Substitutions in a minibinder against a Sphingobacteriaceae response regulatory domain

An arginine, long and positively charged, stood at one end of the binding site on the target, a response regulatory domain-containing protein from Sphingobacteriaceae. From there the site ran along a largely hydrophobic helix face to a loop bearing lysine, aspartate and histidine.

Target sequence: MNAQVKVLIADDNELMQTVMKALFSRLLHNPEIVVCANLKDTFSRLQQQSFDFLLLDINMPGGDSDPQSVQEILAIQPQLKICMFTGNDKNLLSHSYLEAGAIAFIQKDHKIPAALEDVLKSAFK

Starting minibinder, 64 residues: NSIEDEIEDKLIEAILKGYLFLQKLKKKPPKGGGSKKAKKIEKILKKLLKFLIKFLEKFLKKQQ

The two are predicted to dock like this:
Amino acid sequence: MNAQVKVLIADDNELMQTVMKALFSRLLHNPEIVVCANLKDTFSRLQQQSFDFLLLDINMPGGDSDPQSVQEILAIQPQLKICMFTGNDKNLLSHSYLEAGAIAFIQKDHKIPAALEDVLKSAFK
Amino acid sequence: NSIEDEIEDKLIEAILKGYLFLQKLKKKPPKGGGSKKAKKIEKILKKLLKFLIKFLEKFLKKQQ
């Protein structure tokens, strides 16, 4: 994986934004990382710049993402690898997001570092 | 891993534990006399996490 991976993080929590930036920087070679704090800005940024990976929080101010959001994002960037990110129990909702086209679902718990590593290894073989 | 990587790992772990604890308090706030102590701990933890985040950000800038 010699090419620079371009990552978009859509999450409004500053703690999570910084932790996830640190994890992406450890797991990827010199990634380009952009952060959006709401769904509107996420859509706007996707219209302006191509990305390889999106970490998409479900609950954000101004509007939650849902499976239709995943479909709409993929209509803009069909090759984008979308990983959902949630504080809720992922087992209750993951089916609908995976059916919409998300490649993975990470629960916000202490296993985040291992979960992200597994997702990235699968996404960028 | 280098000692710097180990420090960064511990910092990330601490921030995640603090974050998860704060989320737990939002879902099940303590009641009664424990509420005053819990509110003080919550305020201190929020300040500590803001400091740790700024420290972690400095690690990220050094890598760039």

Every structure here was predicted, and every effect came from comparing computed interfaces, with nothing measured.

On the binder's first helix, Asp5, Glu8 and Asp9 gathered around that arginine, target Arg26. Binder Ile12, Ile15 and Leu16 covered the hydrophobic middle of the site, while Tyr19 and Leu20 reached the loop. The binder's second helix laid Leu49, Ile53, Leu56 and Leu60 along the target helix. Each step altered the best design so far, called the parent.

With Glu57Leu, the binder's predicted affinity for the target fell. The glutamate on the second helix had only grazed target Thr18, whereas leucine settled against it, and binder Glu8 stopped resting on target Arg26. These small changes did not clearly explain the loss, and the parent was kept.

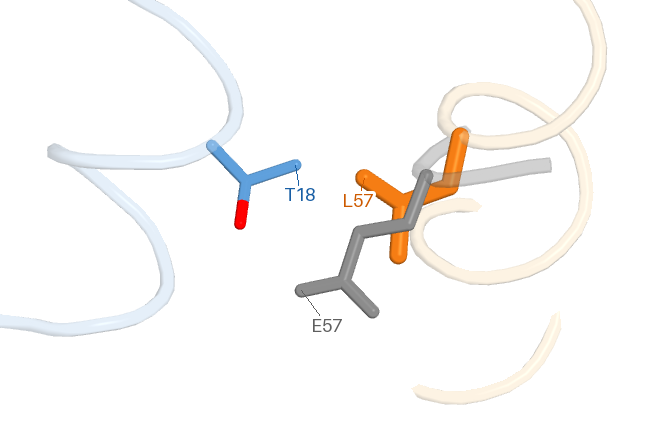
Glu57Leu beside target Thr18, with the old side chain in gray, the new one in orange and the target residue in blue. Throughout, dashed lines are the polar contacts of just the one model drawn; only those that persist from model to model count as bonds in the text.

Following Tyr19Phe, the binder was predicted to bind more weakly. Phenylalanine kept the tyrosine's contacts with target Asn13, Leu15 and Met16 but no longer reached Lys108. The missing hydroxyl may have provided reach or polarity suited to this edge of the site, and tyrosine stayed.

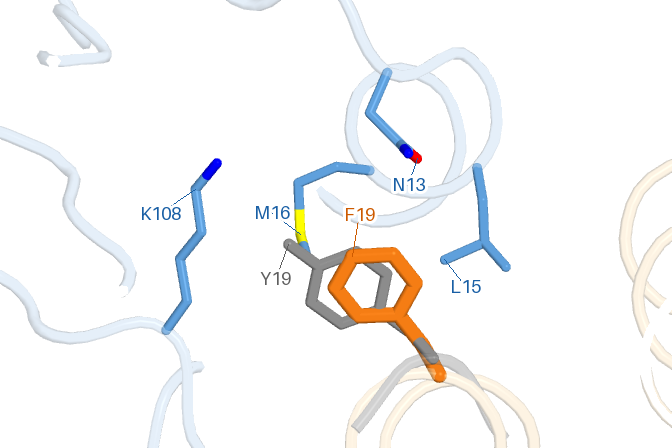
Tyr19Phe with target Asn13, Leu15, Met16 and Lys108.

Carrying Leu16Gln + Leu49Pro + Ile53Leu, the binder formed a modelled interaction far weaker than the parent's. Binder Leu16 had nestled among target Met16, Val19, Ile112 and Pro113, and the other two residues had met target Leu15. The variant could not be placed reliably and was dropped. A polar amide in a hydrophobic patch or a proline within a helix could each have done harm, but this step did not separate the substitutions.

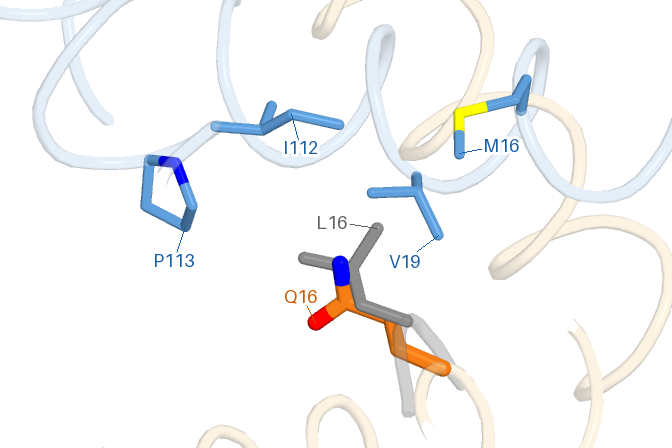
Leu16Gln, overlaid on the parent's pose, with target Met16, Val19, Ile112 and Pro113.

With Asp5Glu, the computed affinity stayed about where it was. The longer acid still lay against target Arg26 and added a backbone hydrogen bond with it, while binder Glu8 lost its packing there. The acids seemed merely to trade contacts, and the parent stood.

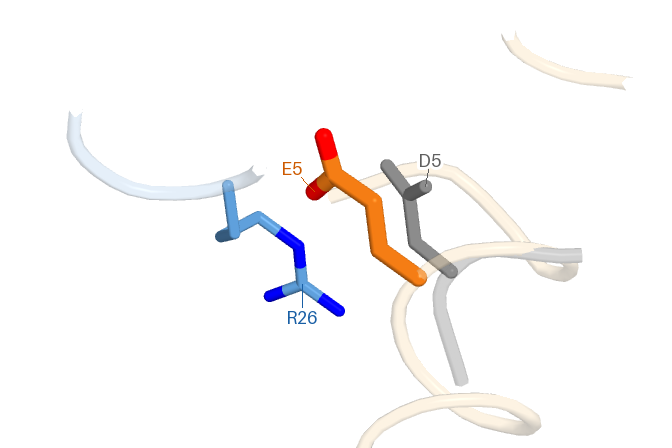
Asp5Glu beside target Arg26.

Following Asp5Glu + Tyr19Trp + Leu60Phe, the binder was expected to bind about as strongly as before. Binder Glu5 behaved as it had alone. Tryptophan gave up target Asn13 but held Leu15, Met16 and Lys108, while phenylalanine kept target Ala22 and exchanged Lys21 for Ser25. The larger rings appeared tolerable, although opposing effects could have cancelled. None of the three was retained.

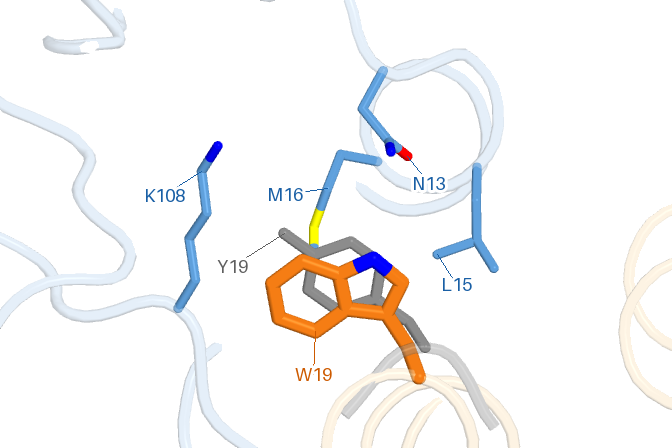
Tyr19Trp with target Asn13, Leu15, Met16 and Lys108.

Carrying Ile53Phe, the binder made a weaker predicted interaction than the parent did. The ring added target Glu14 to the isoleucine's contacts with Leu15 and Thr18, but binder Leu49 came off target Leu15. A bulky nonpolar ring perhaps fitted poorly on this partly polar surface, and it was not kept.

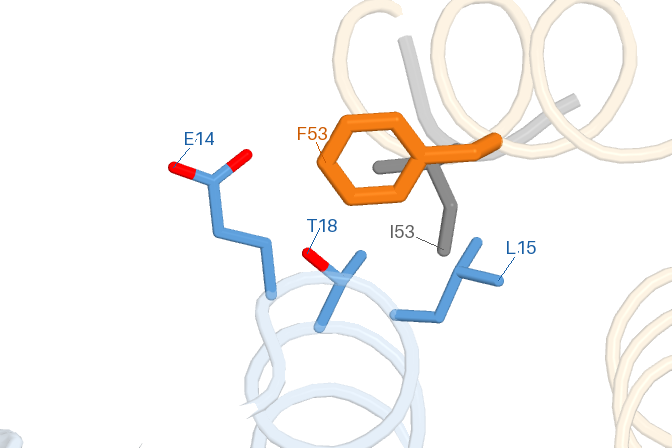
Ile53Phe with target Glu14, Leu15 and Thr18.

With Leu16Gly, predicted affinity fell steeply. Glycine left no side chain to fill the space among target Met16, Val19, Ile112 and Pro113, and no dependable binding arrangement emerged. Lost hydrophobic burial, possibly with a looser helix, was the likely cause, which would also fit the earlier variant containing glutamine here. Leucine remained.

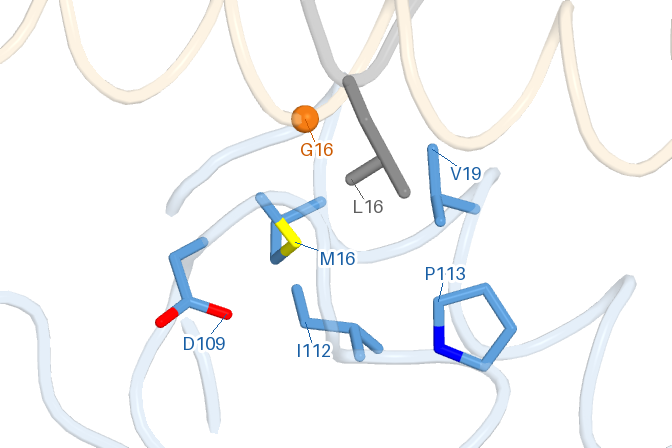
Leu16Gly with target Met16, Val19, Asp109, Ile112 and Pro113.

Following Glu8Met, the binder was predicted to bind more strongly. The glutamate had formed a salt bridge with target Arg26. Methionine gave that up but still lay along the arginine and also reached target Ala22. With binder Asp5 and Asp9 supplying negative charge nearby, nonpolar cover was probably worth more than another acid. This design became the parent.

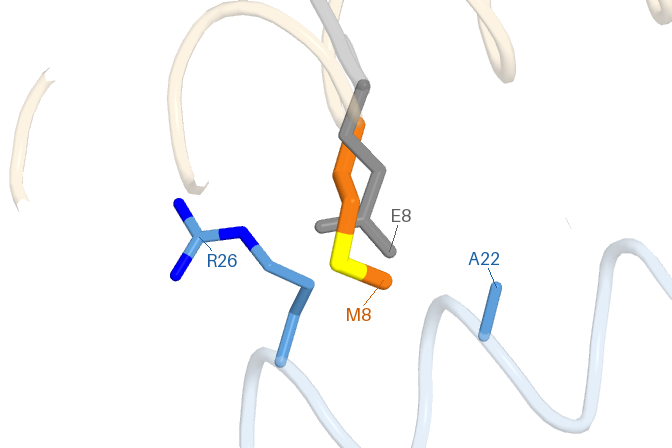
Glu8Met with target Ala22 and Arg26.

Carrying Leu49Phe, the binder had a computed interaction far weaker than that of its new parent. Phenylalanine touched target Leu15 as leucine had, but binder Tyr19 lost that residue while gaining target Asn13, and binder Glu57 left target Thr18. The ring may have crowded its neighbours, though the contacts hardly accounted for so large a drop. The substitution was discarded.

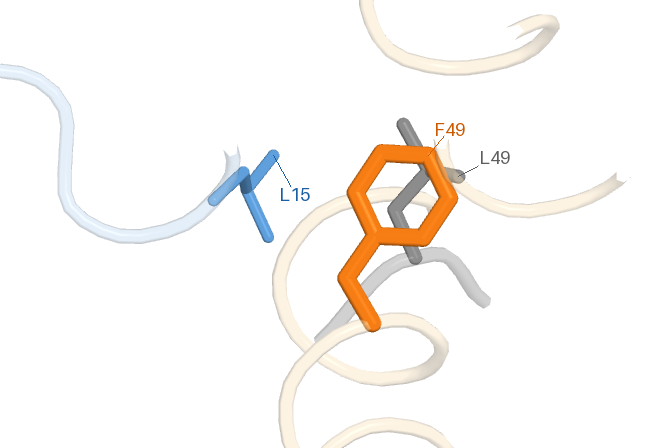
Leu49Phe beside target Leu15.

With Leu20Phe, the modelled affinity rose. Leucine had touched only Asp109 and His110 in the target loop, whereas phenylalanine also reached target Met16, Lys108 and Ile112. Binder Tyr19 gained a hydrogen bond to target Asn13, and binder Leu56 gained contact with target Val19. The broad ring apparently filled space between the target's loop and helix, and it joined Met8 in the parent.

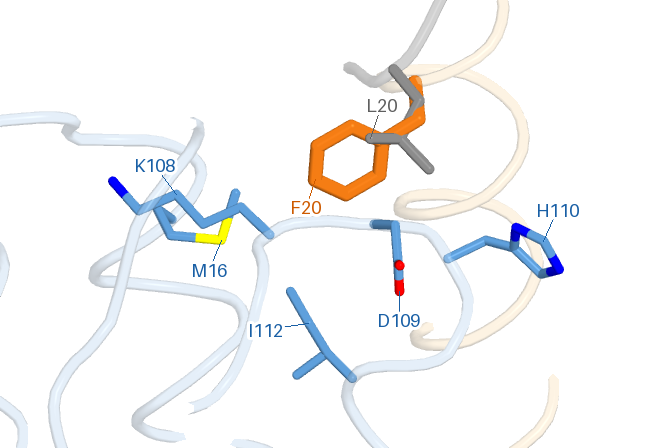
Leu20Phe with target Met16, Lys108, Asp109, His110 and Ile112.

Following Lys37Arg + Ala38Asn + Ile53His, the binder was expected to hold the target more tightly. Binder positions 37 and 38 had no lasting contact with the target before or after. In this parent Ile53 touched just target Leu15, while histidine met Glu14, Leu15 and Thr18 and hydrogen-bonded to the threonine. A polar ring plausibly suited this spot better than phenylalanine had, but histidine was not tested alone. All three substitutions were carried forward.

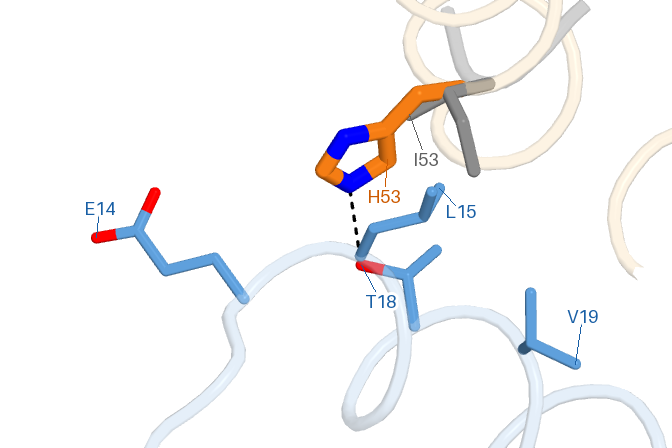
Ile53His with target Glu14, Leu15, Thr18 and Val19.

Carrying Leu60Met, the binder formed a predicted interaction that roughly matched the parent's. Both side chains rested on target Lys21 and Ala22, so one medium-sized hydrophobic residue seemed to serve as well as the other. Leucine was kept.

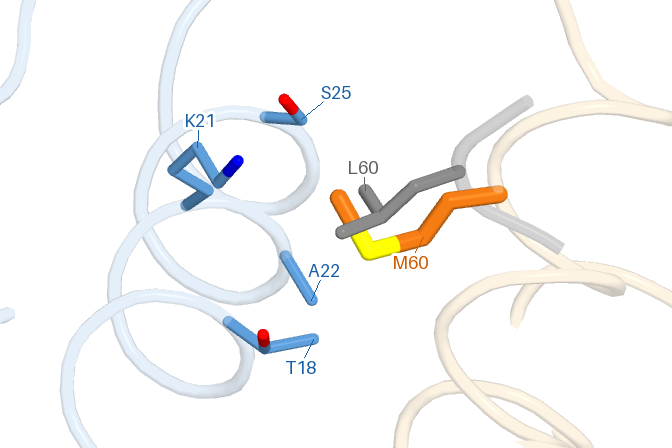
Leu60Met with target Thr18, Lys21, Ala22 and Ser25.

With Met8Pro, the computed affinity dropped. Proline maintained neither of methionine's contacts, with target Ala22 and Arg26, and binder Asp5 lost its packing and salt bridge with that arginine. Proline is short and lacks a backbone amide hydrogen, so it probably both removed cover and disturbed the first helix. Methionine stayed.

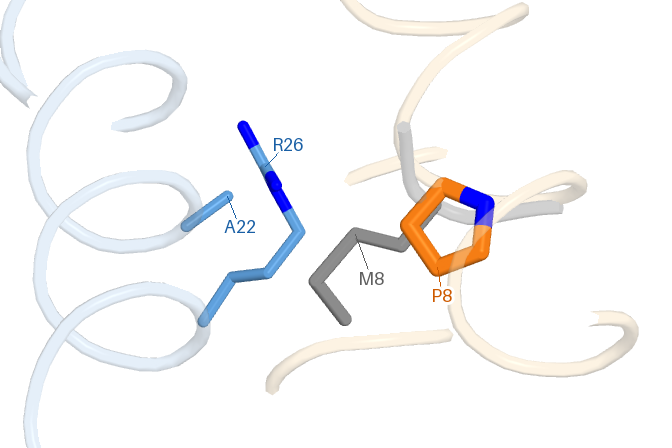
Met8Pro with target Ala22 and Arg26.

Following Phe20Ile + Leu56Ile + Leu60Phe, the binder was predicted to bind far more weakly. Binder Ile20 reached only target Asp109 and His110, Ile56 kept target Ala22 but lost Thr18 and Val19, and Phe60 moved to target Arg26. The whole binder shifted, making some new contacts but breaking its Asp5 salt bridge to target Arg26 and its Tyr19 hydrogen bond to target Asn13. Isoleucine, which branches near the backbone, may have fitted poorly, but no single substitution could be blamed. The parent was unchanged.

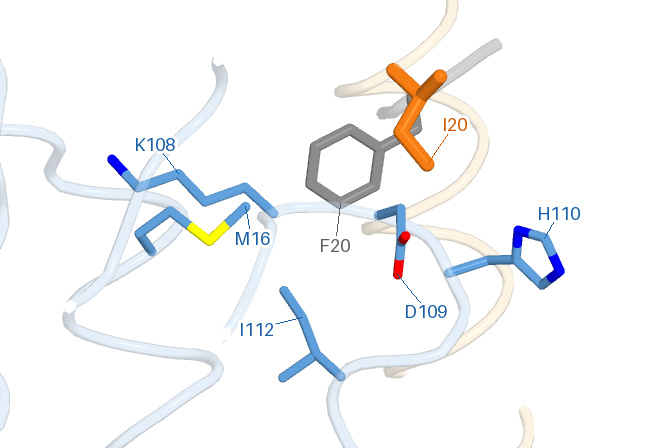
Phe20Ile with target Met16, Lys108, Asp109, His110 and Ile112.

Carrying Asp5Lys, the binder had a modelled interaction about equal to the parent's. Lysine still leaned on target Arg26, but a nearby like charge replaced the salt bridge and backbone hydrogen bond, while binder Leu16 picked up target His110. Charge seemed to matter little here, perhaps because water screened it near the helix end. Aspartate was retained.

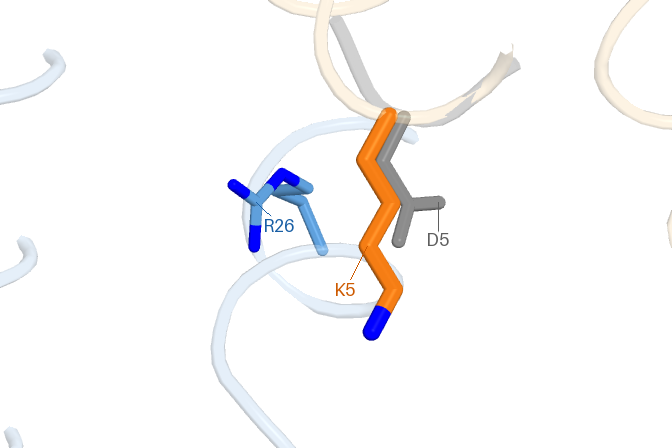
Asp5Lys beside target Arg26.

With Lys17His, predicted affinity was essentially unchanged. Either side chain on the first helix touched target His110, suggesting an undemanding contact, and the parent kept its lysine.

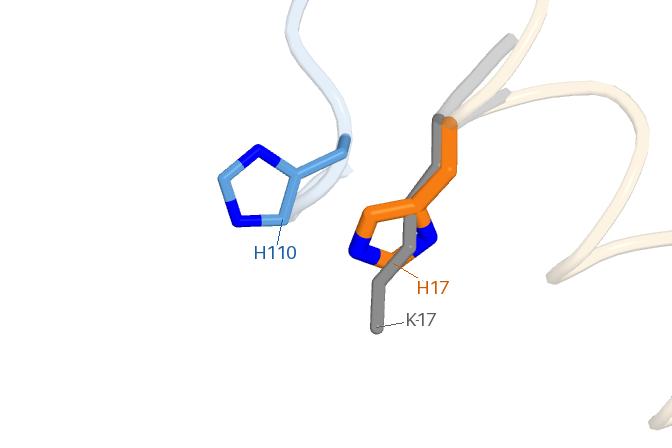
Lys17His beside target His110.

The best design overall carried Glu8Met + Leu20Phe + Lys37Arg + Ala38Asn + Ile53His. Its interface was modelled with confidence, and its predicted binding was far stronger than that of the start.

Final sequence: NSIEDEIMDKLIEAILKGYFFLQKLKKKPPKGGGSKRNKKIEKILKKLLKFLHKFLEKFLKKQQ

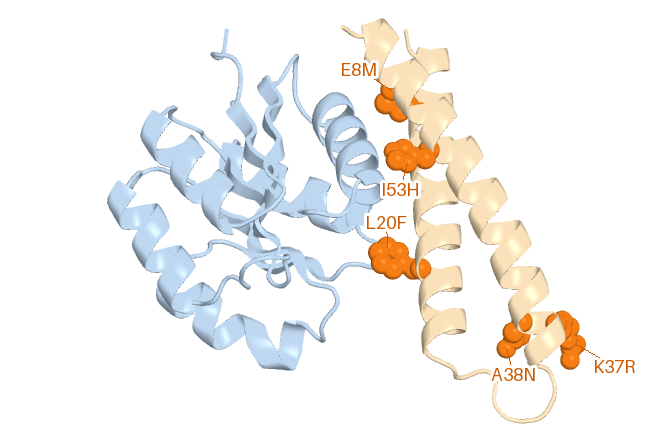
The final complex, with the target in pale blue, the binder in pale orange and side chains differing from the start as orange spheres.

Taken together, the predictions favored a hydrophobic centre built on binder Leu16, seated among target Met16, Val19, Ile112 and Pro113. Binder Ile12, Ile15 and Leu56 extended that surface, though none was tested alone. Toward the target loop they favored phenylalanine at binder position 20 and tyrosine over phenylalanine at 19. Near target Arg26 they preferred a long nonpolar side chain at binder position 8, with the untested Asp9 supplying a salt bridge. Histidine at binder position 53, hydrogen-bonded to target Thr18, was favored as part of a group.

Binder positions 5, 17 and 60 tolerated the single substitutions tried. The predictions argued against removing the binder's side chain at 16, and against proline at 8, phenylalanine at 49 or 53 and leucine at 57. Added nonpolar surface was favored at two spots on the binder's first helix, but brought no predicted gain where it was tried on the second.